Designing a nanobody against a helical face of an aphid glutaredoxin-related protein

A helical protein surface can pose two chemical problems at once. This one has a greasy patch, built from phenylalanine, isoleucine, leucine and alanine side chains, which favors nonpolar partners that shed water easily. Around and within that patch sit polar and charged groups: an aspartate, an asparagine, histidines and arginines. A binder has to cover the first kind of surface without leaving the second kind unsatisfied.

The target is glutaredoxin-related protein 5, mitochondrial, from Aphidomorpha, a member of a family known for its role in handling iron-sulfur clusters. The binder is a nanobody, a single antibody domain that makes most of its contacts through three loops, CDR1, CDR2 and CDR3. Every structure and every outcome described here is calculated, and none has been measured in a laboratory. Residues are numbered sequentially along each chain.

Target sequence: MTSLLRQMCNINKTTRISSLNIYKQFLCTKSDDPIQSHIGKLVKGNKIVVFMKGNPQAPRCGFSNAVVDILNIHKAKFEAHDVLVDENLRNGIKEFSNWPTIPQVFVDGEFIGGCDILLQLHRSGELDKILEKNNQEKPVA

Starting nanobody: EVQLVESGGGLVQAGESLRLSCAASGSIANIFWMGWYRQPPGKQREGVAAIDSGGGAIYAESVKGRFAISKANAKNTVYLQMNSLRPEDTAVYYCKVYTSEGPYWGQGTQVTVSS

Predicted complex (target, then binder):
């Protein structure tokens, strides 16, 4: 049993990942957790993936509704996952992204923000670039 | 428990302008985003413009450069300045506000643009 106690991803315990323990916010050992693995597959399964309360046709909170509406105004196609139907998903996505709130938006597997960040990005004009660049061409690395 | 009252709609000719107003009242402290939607005759409701608490605005592509959204924080009022109106802008225009508890909608105001 590879429980959380043995693999202690939590900050307040030293793990067998010795001197890299301060590196843990980037390399959290939750990857062998079934819910973390599942979320990893979800965010890679579509170009734009949203974790929200409710669904795009019936958002269950105003922050989730705002994210859907921002994306629809930009005419972005996205996949949505309702965290209210699965508490493991709801808690798991917060750990996966290291972000405490819902909704959460991923583009090409990278977390780009929640409601507040998307609003800031649209204000600056950067959101169109993020959505178009990731939707139309692969990043040059 | 947010109430929204739209005003400023009416009949105008193509190329003219209108300014819509939406005044919010009630439990308004948690409003973080405000906007306008429209429903053309026989079509689904669509987003037009929205503005956040810091003044950041987003527009549907079909209205960019013609419409301008703004707000007066002291009045809890959002405005939509609609310039260079076209017959295809004919719709019922709805104000929408976003709170943590959910969205609230106004009753709508008719805008008709004749050729």
């Amino acid at each position: 049993m590879t429980s959380l106690l043995r693999q202690m991803c939590n900050i307040n315990k030293t793990t067998r990942i010795s001197s890299l323990n301060i590196y843990k916010q980037f390399l959290c050992t939750k990857s062998d957790d079934p819910i973390q693995s599942h979320i990893g597959k979800l965010v890679k399964g579509n170009k734009i993936v949203v974790f929200m309360k409710g669904n795009p046709q019936a958002p269950r909170c105003g922050f989730s509704n705002a994210v859907v509406d921002i994306l629809n105004i930009h005419k972005a196609k996205f996949e949505a996952h309702d965290v209210l139907v699965d508490e493991n998903l709801r808690n798991g996505i917060k750990e996966f992204s290291n972000w405490p709130t819902i909704p959460q938006v991923f583009v090409d597997g990278e977390f780009i923000g929640g409601c507040d960040i998307l609003l800031q990005l649209h204000r600056s004009g950067e959101l169109d670039k993020i959505l178009e660049k990731n939707n139309q061409e692969k990043p040059v690395a | 428990e947010v109430q929204l009252v739209e005003s400023g709609g009416g009949l105008v000719q193509a190329g003219e302008s209108l300014r819509l107003s939406c005044a919010a009242s009630g439990s308004i402290a948690n409003i973080f985003w405000m906007g306008w939607y429209r429903q053309p005759p026989g079509k689904q409701r669509e987003g037009v413009a929205a503005i956040d608490s810091g003044g950041g605005a987003i527009y549907a592509e079909s209205v960019k450069g013609r419409f301008a959204i703004s707000k007066a924080n002291a009045k809890n009022t959002v405005y939509l300045q609609m310039n260079s109106l076209r017959p295809e802008d004919t719709a019922v225009y709805y104000c929408k506000v976003y709170t943590s508890e959910g969205p609230y909608w106004g009753q709508g105001t008719q805008v008709t643009v004749s050729s």

In the starting model, the binder's CDR1 supplies Phe32, which lies against the target's Gly62, Phe63, Ala66, Cys115 and Leu119, and Trp33, which covers Ala66, Asp69, Ile70 and Leu119. From CDR2, Ile58 rests on Ile73, His74 and His122. From CDR3, Lys96 pairs with Asp69 and hydrogen-bonds to Asn65, while Tyr98 packs on Asn65, Ala66 and Asp69 and hydrogen-bonds to Asp69. Ser100 touches Phe63, and Pro103 touches Asn65. The framework residue Tyr37 also hydrogen-bonds to Asp69. Each candidate below changes the parent, meaning the best design up to that point.

The first candidate has glycine in place of Asp52, in CDR2. It is predicted to bind much more weakly, so the parent stays. Asp52 makes only slight contact with the target's Leu119 and Arg123, and the glycine variant has no reliably modelled interface. Glycine removes a negative charge near a positively charged arginine, which may be part of the cost.

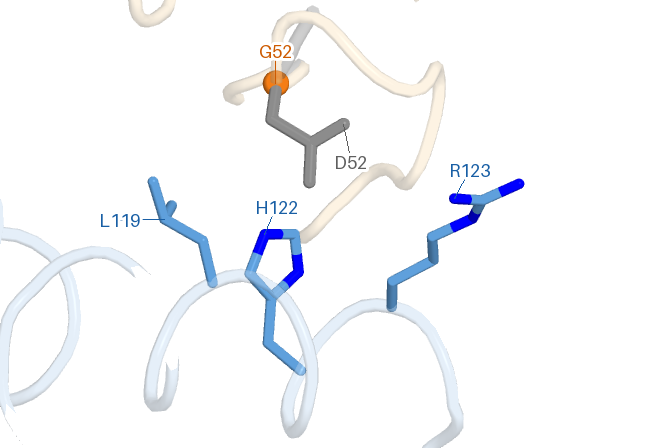
Glycine in place of Asp52, laid onto the earlier design's pose, near the target's Leu119, His122 and Arg123; the old side chain is gray, the new one orange and the target's residues blue. The close-ups each come from a single predicted structure, whose polar contacts are dashed; the text counts only contacts that most of the models share.

Next comes phenylalanine in place of Trp33, in CDR1. This candidate is predicted to bind more tightly and becomes the parent. The tryptophan covers Ala66, Asp69, Ile70 and Leu119; the phenylalanine concentrates on Ile70 and Leu119. A smaller, purely hydrocarbon ring probably suits this greasy spot better, even with fewer neighbors.

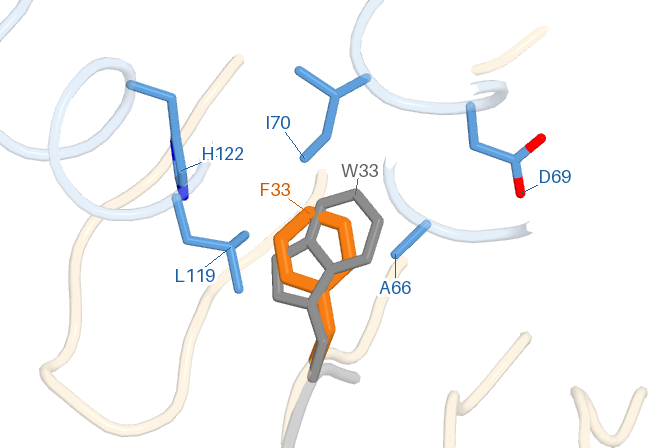
Phenylalanine in place of Trp33, with the target's Ala66, Asp69, Ile70, Leu119 and His122.

The following mutation is tryptophan in place of Tyr98, in CDR3. The result is predicted to bind much more weakly, and the parent is kept. Tyr98 both packs on the target's Asn65, Ala66 and Asp69 and hydrogen-bonds to Asp69. The tryptophan model gives no dependable contacts. Tryptophan is still aromatic, but it is bulkier and lacks the hydroxyl, and either difference could matter.

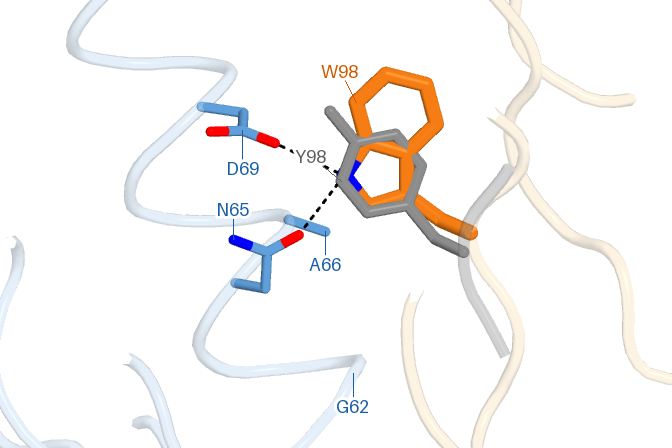
Tryptophan in place of Tyr98, with the target's Gly62, Asn65, Ala66 and Asp69.

Another candidate carries tyrosine in place of Phe32, in CDR1. It is predicted to bind much more weakly and is set aside. Phe32 sits among Gly62, Phe63, Ala66, Cys115 and Leu119 of the target, a largely nonpolar setting, and the variant's interface can't be modelled with confidence. The mutation adds a single hydroxyl, so a likely reason is the cost of bringing a polar group into greasy surroundings.

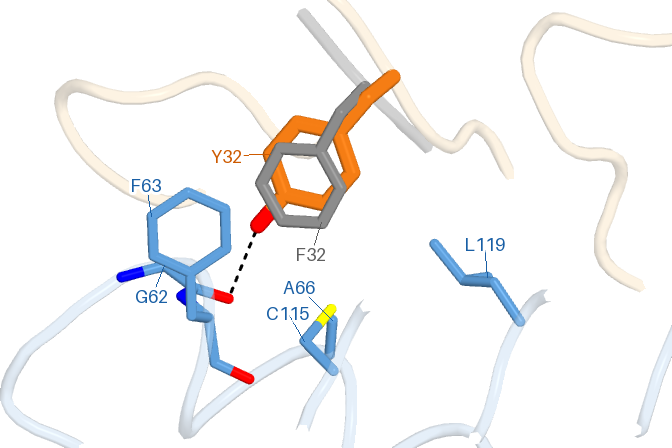
Tyrosine in place of Phe32, with the target's Gly62, Phe63, Ala66, Cys115 and Leu119.

At the far end of CDR2, isoleucine goes in place of Tyr59. The predicted binding is about the same, and the parent is unchanged. Both side chains only graze the target's Ile73, so there is little here to win or lose. The model also drops a backbone-to-backbone hydrogen bond between the binder's Ser100 and the target's Gly62, with no clear penalty.

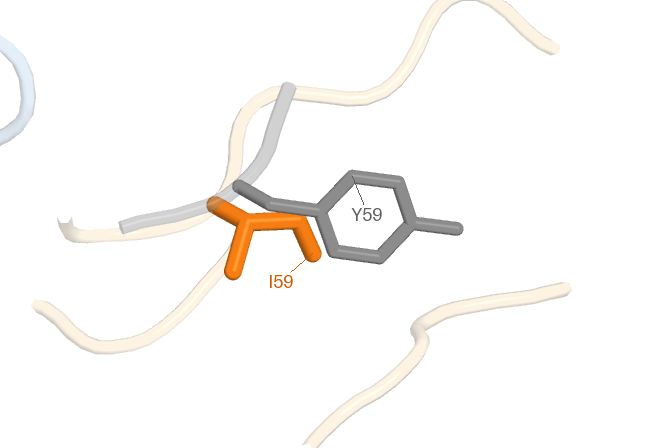
Isoleucine in place of Tyr59, with no target residue close enough to be drawn.

Position 52 returns with glutamate in place of Asp52. This candidate is predicted to bind more weakly, though the loss is smaller than with glycine, and the parent remains. In the current parent's model, Asp52 forms a salt bridge with the target's Arg123 and a hydrogen bond to His122. Glutamate keeps the salt bridge and packs on Leu119 and Arg123, but gives up the bond to His122. The extra length of glutamate probably fits this spot less well. The Ser100 bond to Gly62 disappears again, but the Tyr59 result suggests that this alone need not be costly.

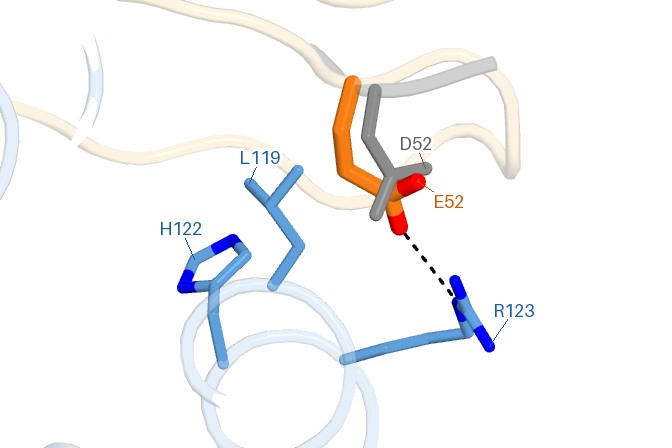
Glutamate in place of Asp52, with the target's Leu119, His122 and Arg123.

Two mutations now arrive together: glycine in place of Phe33 and serine in place of Tyr59. The pair is predicted to bind much more weakly and isn't carried forward. Phe33 packs on Ile70 and Leu119, while Tyr59 scarcely reaches Ile73; neither replacement has a trustworthy modelled contact. Losing the whole side chain at 33 is the likelier cause, since isoleucine is tolerated at 59, but serine at 59 was never tried alone.

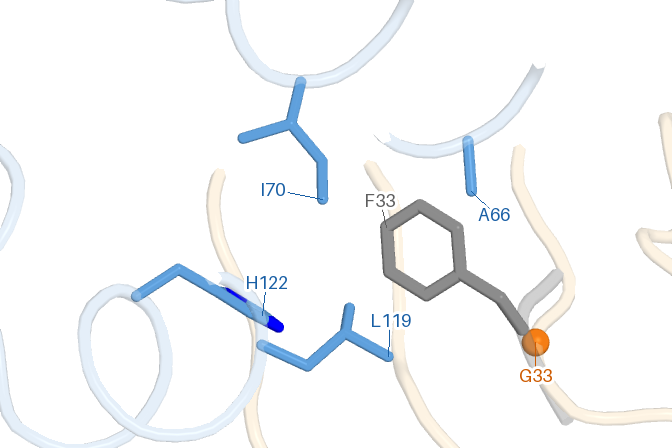
Glycine in place of Phe33, laid onto the earlier design's pose, with the target's Ala66, Ile70, Leu119 and His122.

Another pair follows: leucine in place of Ile58, in CDR2, and arginine in place of Gly102, in CDR3. Together they are predicted to bind more tightly, and both enter the parent. Isoleucine packs on the target's Ile73, His74 and His122; leucine keeps all three and adds Ile70. Arg102 makes only marginal contact with Gly62, where glycine had brushed Cys61 and Gly62. The contacts point toward leucine, but the gain can't be divided between the two.

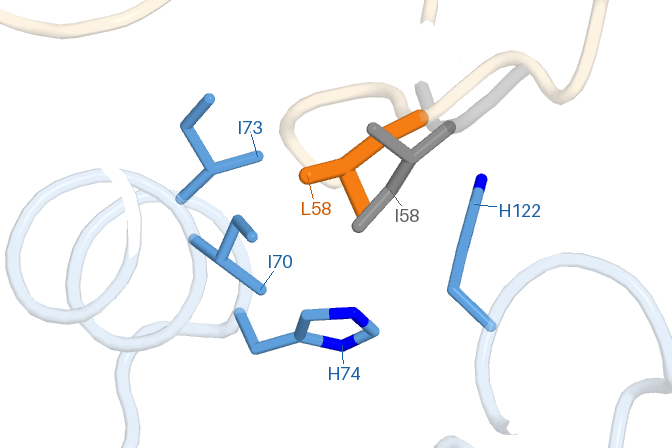
Leucine in place of Ile58, with the target's Ile70, Ile73, His74 and His122.

The next candidate puts asparagine in place of Tyr98. It is predicted to bind much more weakly, leaving the parent as it was. Asparagine still hydrogen-bonds to the target's Asp69, but the packing on Asn65, Ala66 and Asp69 is gone. Pro103 now packs on Asn65, which evidently doesn't compensate. The hydrogen bond alone seems insufficient without the aromatic ring.

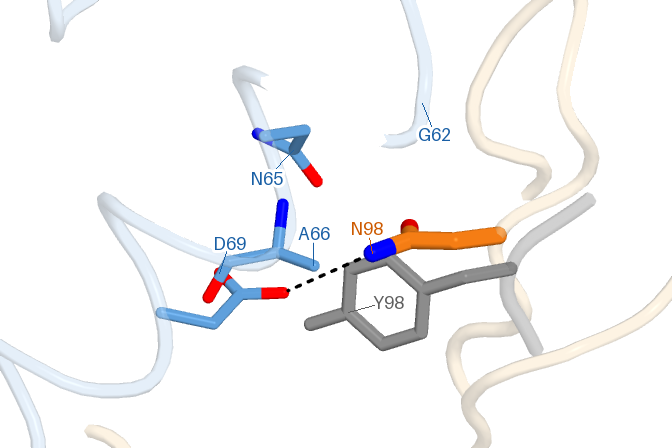
Asparagine in place of Tyr98, with the target's Gly62, Asn65, Ala66 and Asp69.

Also in CDR3, histidine takes the place of Lys96. Binding is predicted to be much weaker, and the mutation is dropped. Lys96 makes a salt bridge with the target's Asp69 and a hydrogen bond to Asn65, and no confident contacts replace them. Histidine is shorter and mostly uncharged at neutral pH, so it is probably a poor partner for an aspartate here.

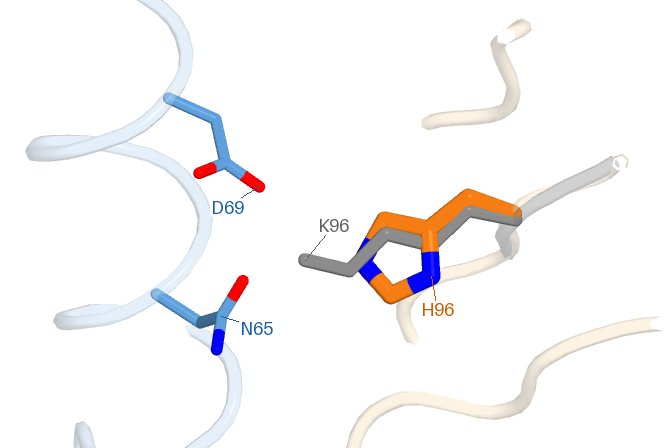
Histidine in place of Lys96, laid onto the earlier design's pose, with the target's Asn65 and Asp69.

Back in CDR1, leucine stands in place of Phe33. The candidate is predicted to bind about as tightly as the parent, which is retained. Phenylalanine packs on Ala66, Ile70 and Leu119, whereas leucine touches only Ala66 and Leu119, and lightly. The contacts suggest a loss that the prediction doesn't show; perhaps leucine's greasy character is enough.

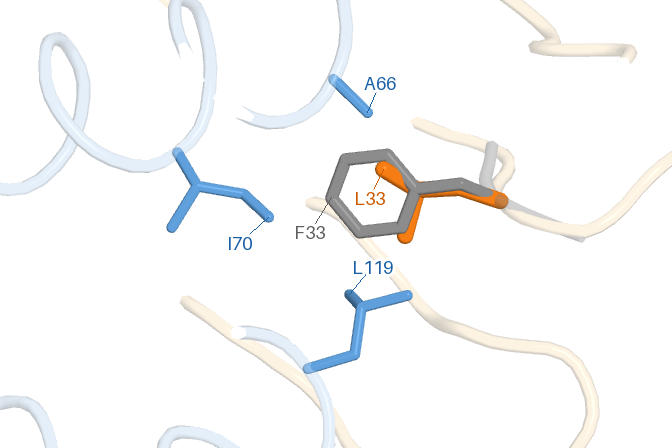
Leucine in place of Phe33, with the target's Ala66, Ile70 and Leu119.

Lys96 is tested once more, with asparagine in place of Lys96. This too is predicted to bind much more weakly, and the parent holds. Asparagine is polar but carries no charge, so it can't form the salt bridge to Asp69, and its modelled placement is unreliable. Like histidine, it suggests that a lasting positive charge matters here.

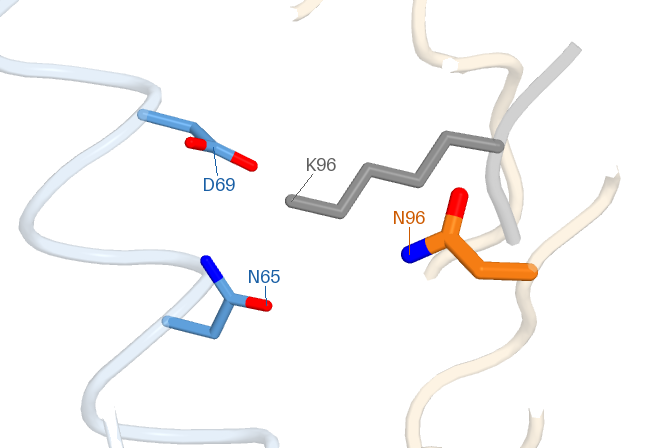
Asparagine in place of Lys96, with the target's Asn65 and Asp69.

Tyrosine in place of Phe32 now reappears in the newer parent, which has Phe33, Leu58 and Arg102. Once again it is predicted to bind much more weakly and is rejected. The parent's Phe32 has the same five target neighbors as before, and the variant again lacks a dependable interface. The added hydroxyl seems no more welcome in this background.

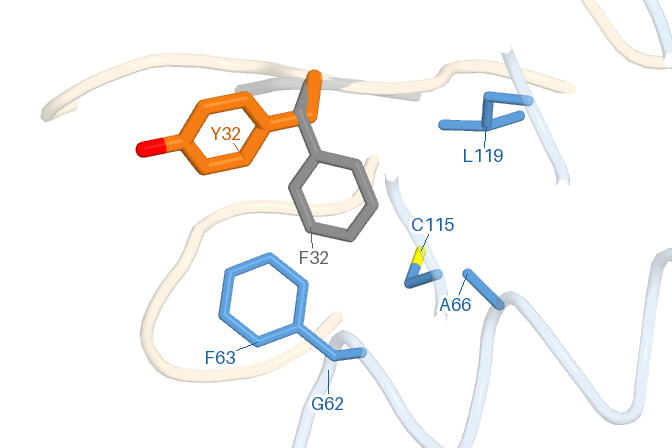
Tyrosine in place of Phe32, laid onto the earlier design's pose, with the target's Gly62, Phe63, Ala66, Cys115 and Leu119.

In CDR2, methionine is placed where Leu58 was. Its predicted binding is about equal to the parent's, so leucine stays. Methionine keeps Ile70, Ile73 and His122 but loses His74, while Pro103 gains packing on Asn65. Both side chains are flexible and largely nonpolar, which may be why they are interchangeable.

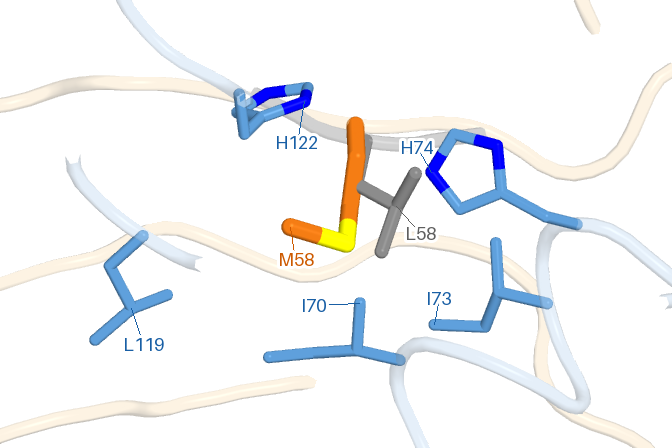
Methionine in place of Leu58, with the target's Ile70, Ile73, His74, Leu119 and His122.

A small mutation comes next, serine in place of Ala50, in CDR2. It is predicted to bind much more weakly, and alanine is kept. Both residues only just touch the target's Ile73, so the contacts don't explain so large a drop.

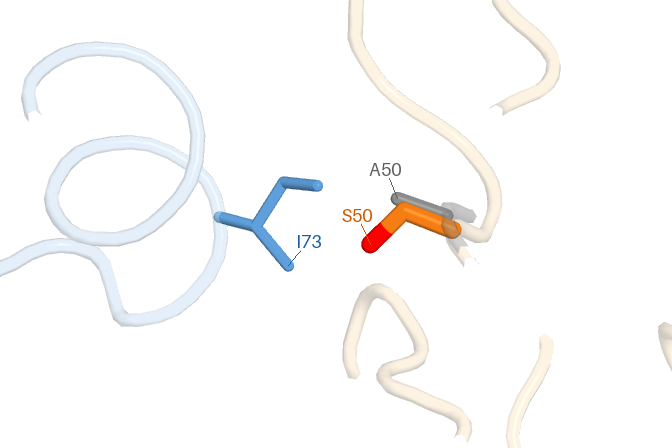
Serine in place of Ala50, with the target's Ile73.

Tyr98 is then replaced by arginine. The candidate is predicted to bind much more weakly and goes no further. Arginine could in principle attract Asp69, yet no confident contacts emerge. A positive charge apparently can't stand in for tyrosine's aromatic ring and hydroxyl.

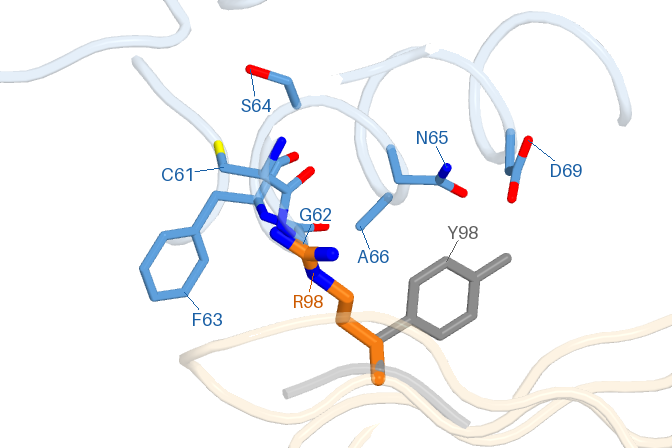
Arginine in place of Tyr98, laid onto the earlier design's pose, with the target's Cys61, Gly62, Phe63, Ser64, Asn65, Ala66 and Asp69.

The next mutation is glycine in place of Ala57, in CDR2. Predicted binding is about the same, and the parent continues. Ala57 hydrogen-bonds to the target's His122 through its backbone; in the variant, the backbone of neighboring Gly56 makes that bond instead. The swap of one bond for another fits the lack of change.

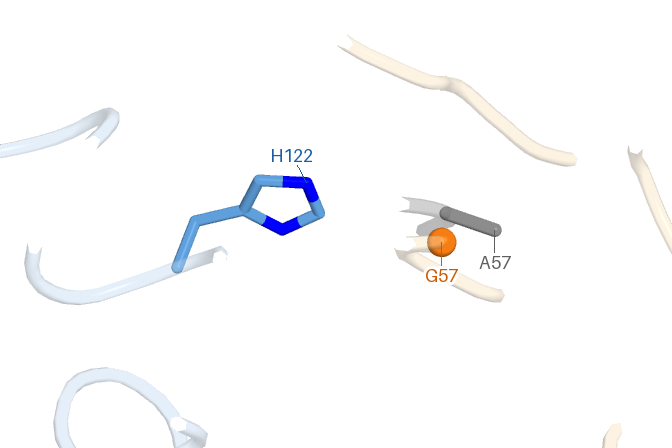
Glycine in place of Ala57, with the target's His122.

Finally, alanine goes in place of Pro103, in CDR3. This candidate is predicted to bind more tightly and becomes the parent. Proline only skims Asn65; alanine lightly touches both Gly62 and Asn65, and the backbone of Gly56 now bonds to His122. These changes are small, and the same Gly56 bond brought no gain with the Ala57 mutation, so the contacts don't fully account for the improvement.

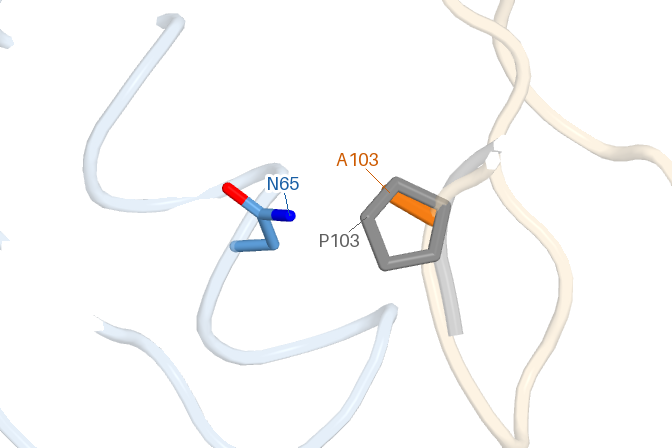
Alanine in place of Pro103, with the target's Asn65.

This is the best design overall. It carries Phe33, Leu58, Arg102 and Ala103, and it is predicted to bind much more tightly than the starting nanobody.

Final nanobody: EVQLVESGGGLVQAGESLRLSCAASGSIANIFFMGWYRQPPGKQREGVAAIDSGGGALYAESVKGRFAISKANAKNTVYLQMNSLRPEDTAVYYCKVYTSERAYWGQGTQVTVSS

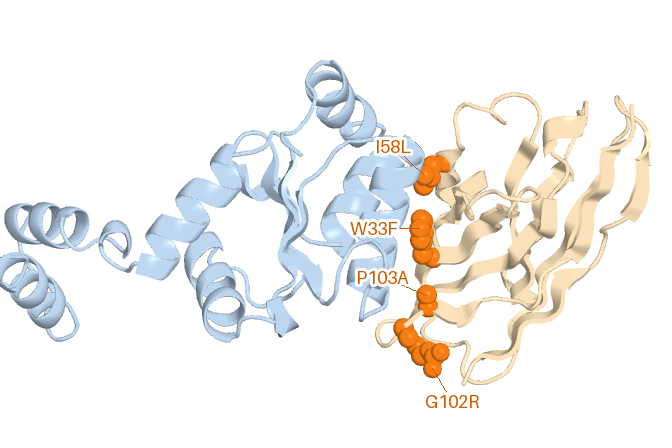
The whole final complex, with the target pale blue, the binder pale orange, and the side chains that differ from the start shown as orange spheres.

What does this target want from a binder? The predictions favor a greasy center with well-placed charges around it. At 32, phenylalanine suits the pocket formed by Gly62, Phe63, Ala66, Cys115 and Leu119, and tyrosine is best avoided. At 33, phenylalanine improves on tryptophan and leucine does about as well; glycine looks risky, though it was tested only alongside a second mutation. At 58, leucine or methionine serves against Ile73 and His122, while leucine's advantage over isoleucine remains tied to Arg102.

Asp69 is the main polar anchor. The predictions favor lysine at 96 to pair with it, and tyrosine at 98 to combine packing with a hydrogen bond. Neutral or mostly neutral replacements at 96 fare badly, as do tryptophan, asparagine and arginine at 98. On the other side, aspartate at 52 suits Arg123; glutamate is worse, and glycine much worse. Alanine is favored at 50 and 103, for reasons the contacts leave largely open, while 57 and 59 tolerate the single changes tried. The broader lesson is to match both the character and the size of each side chain to its surroundings, because keeping one good contact, as asparagine does at 98, may not be enough.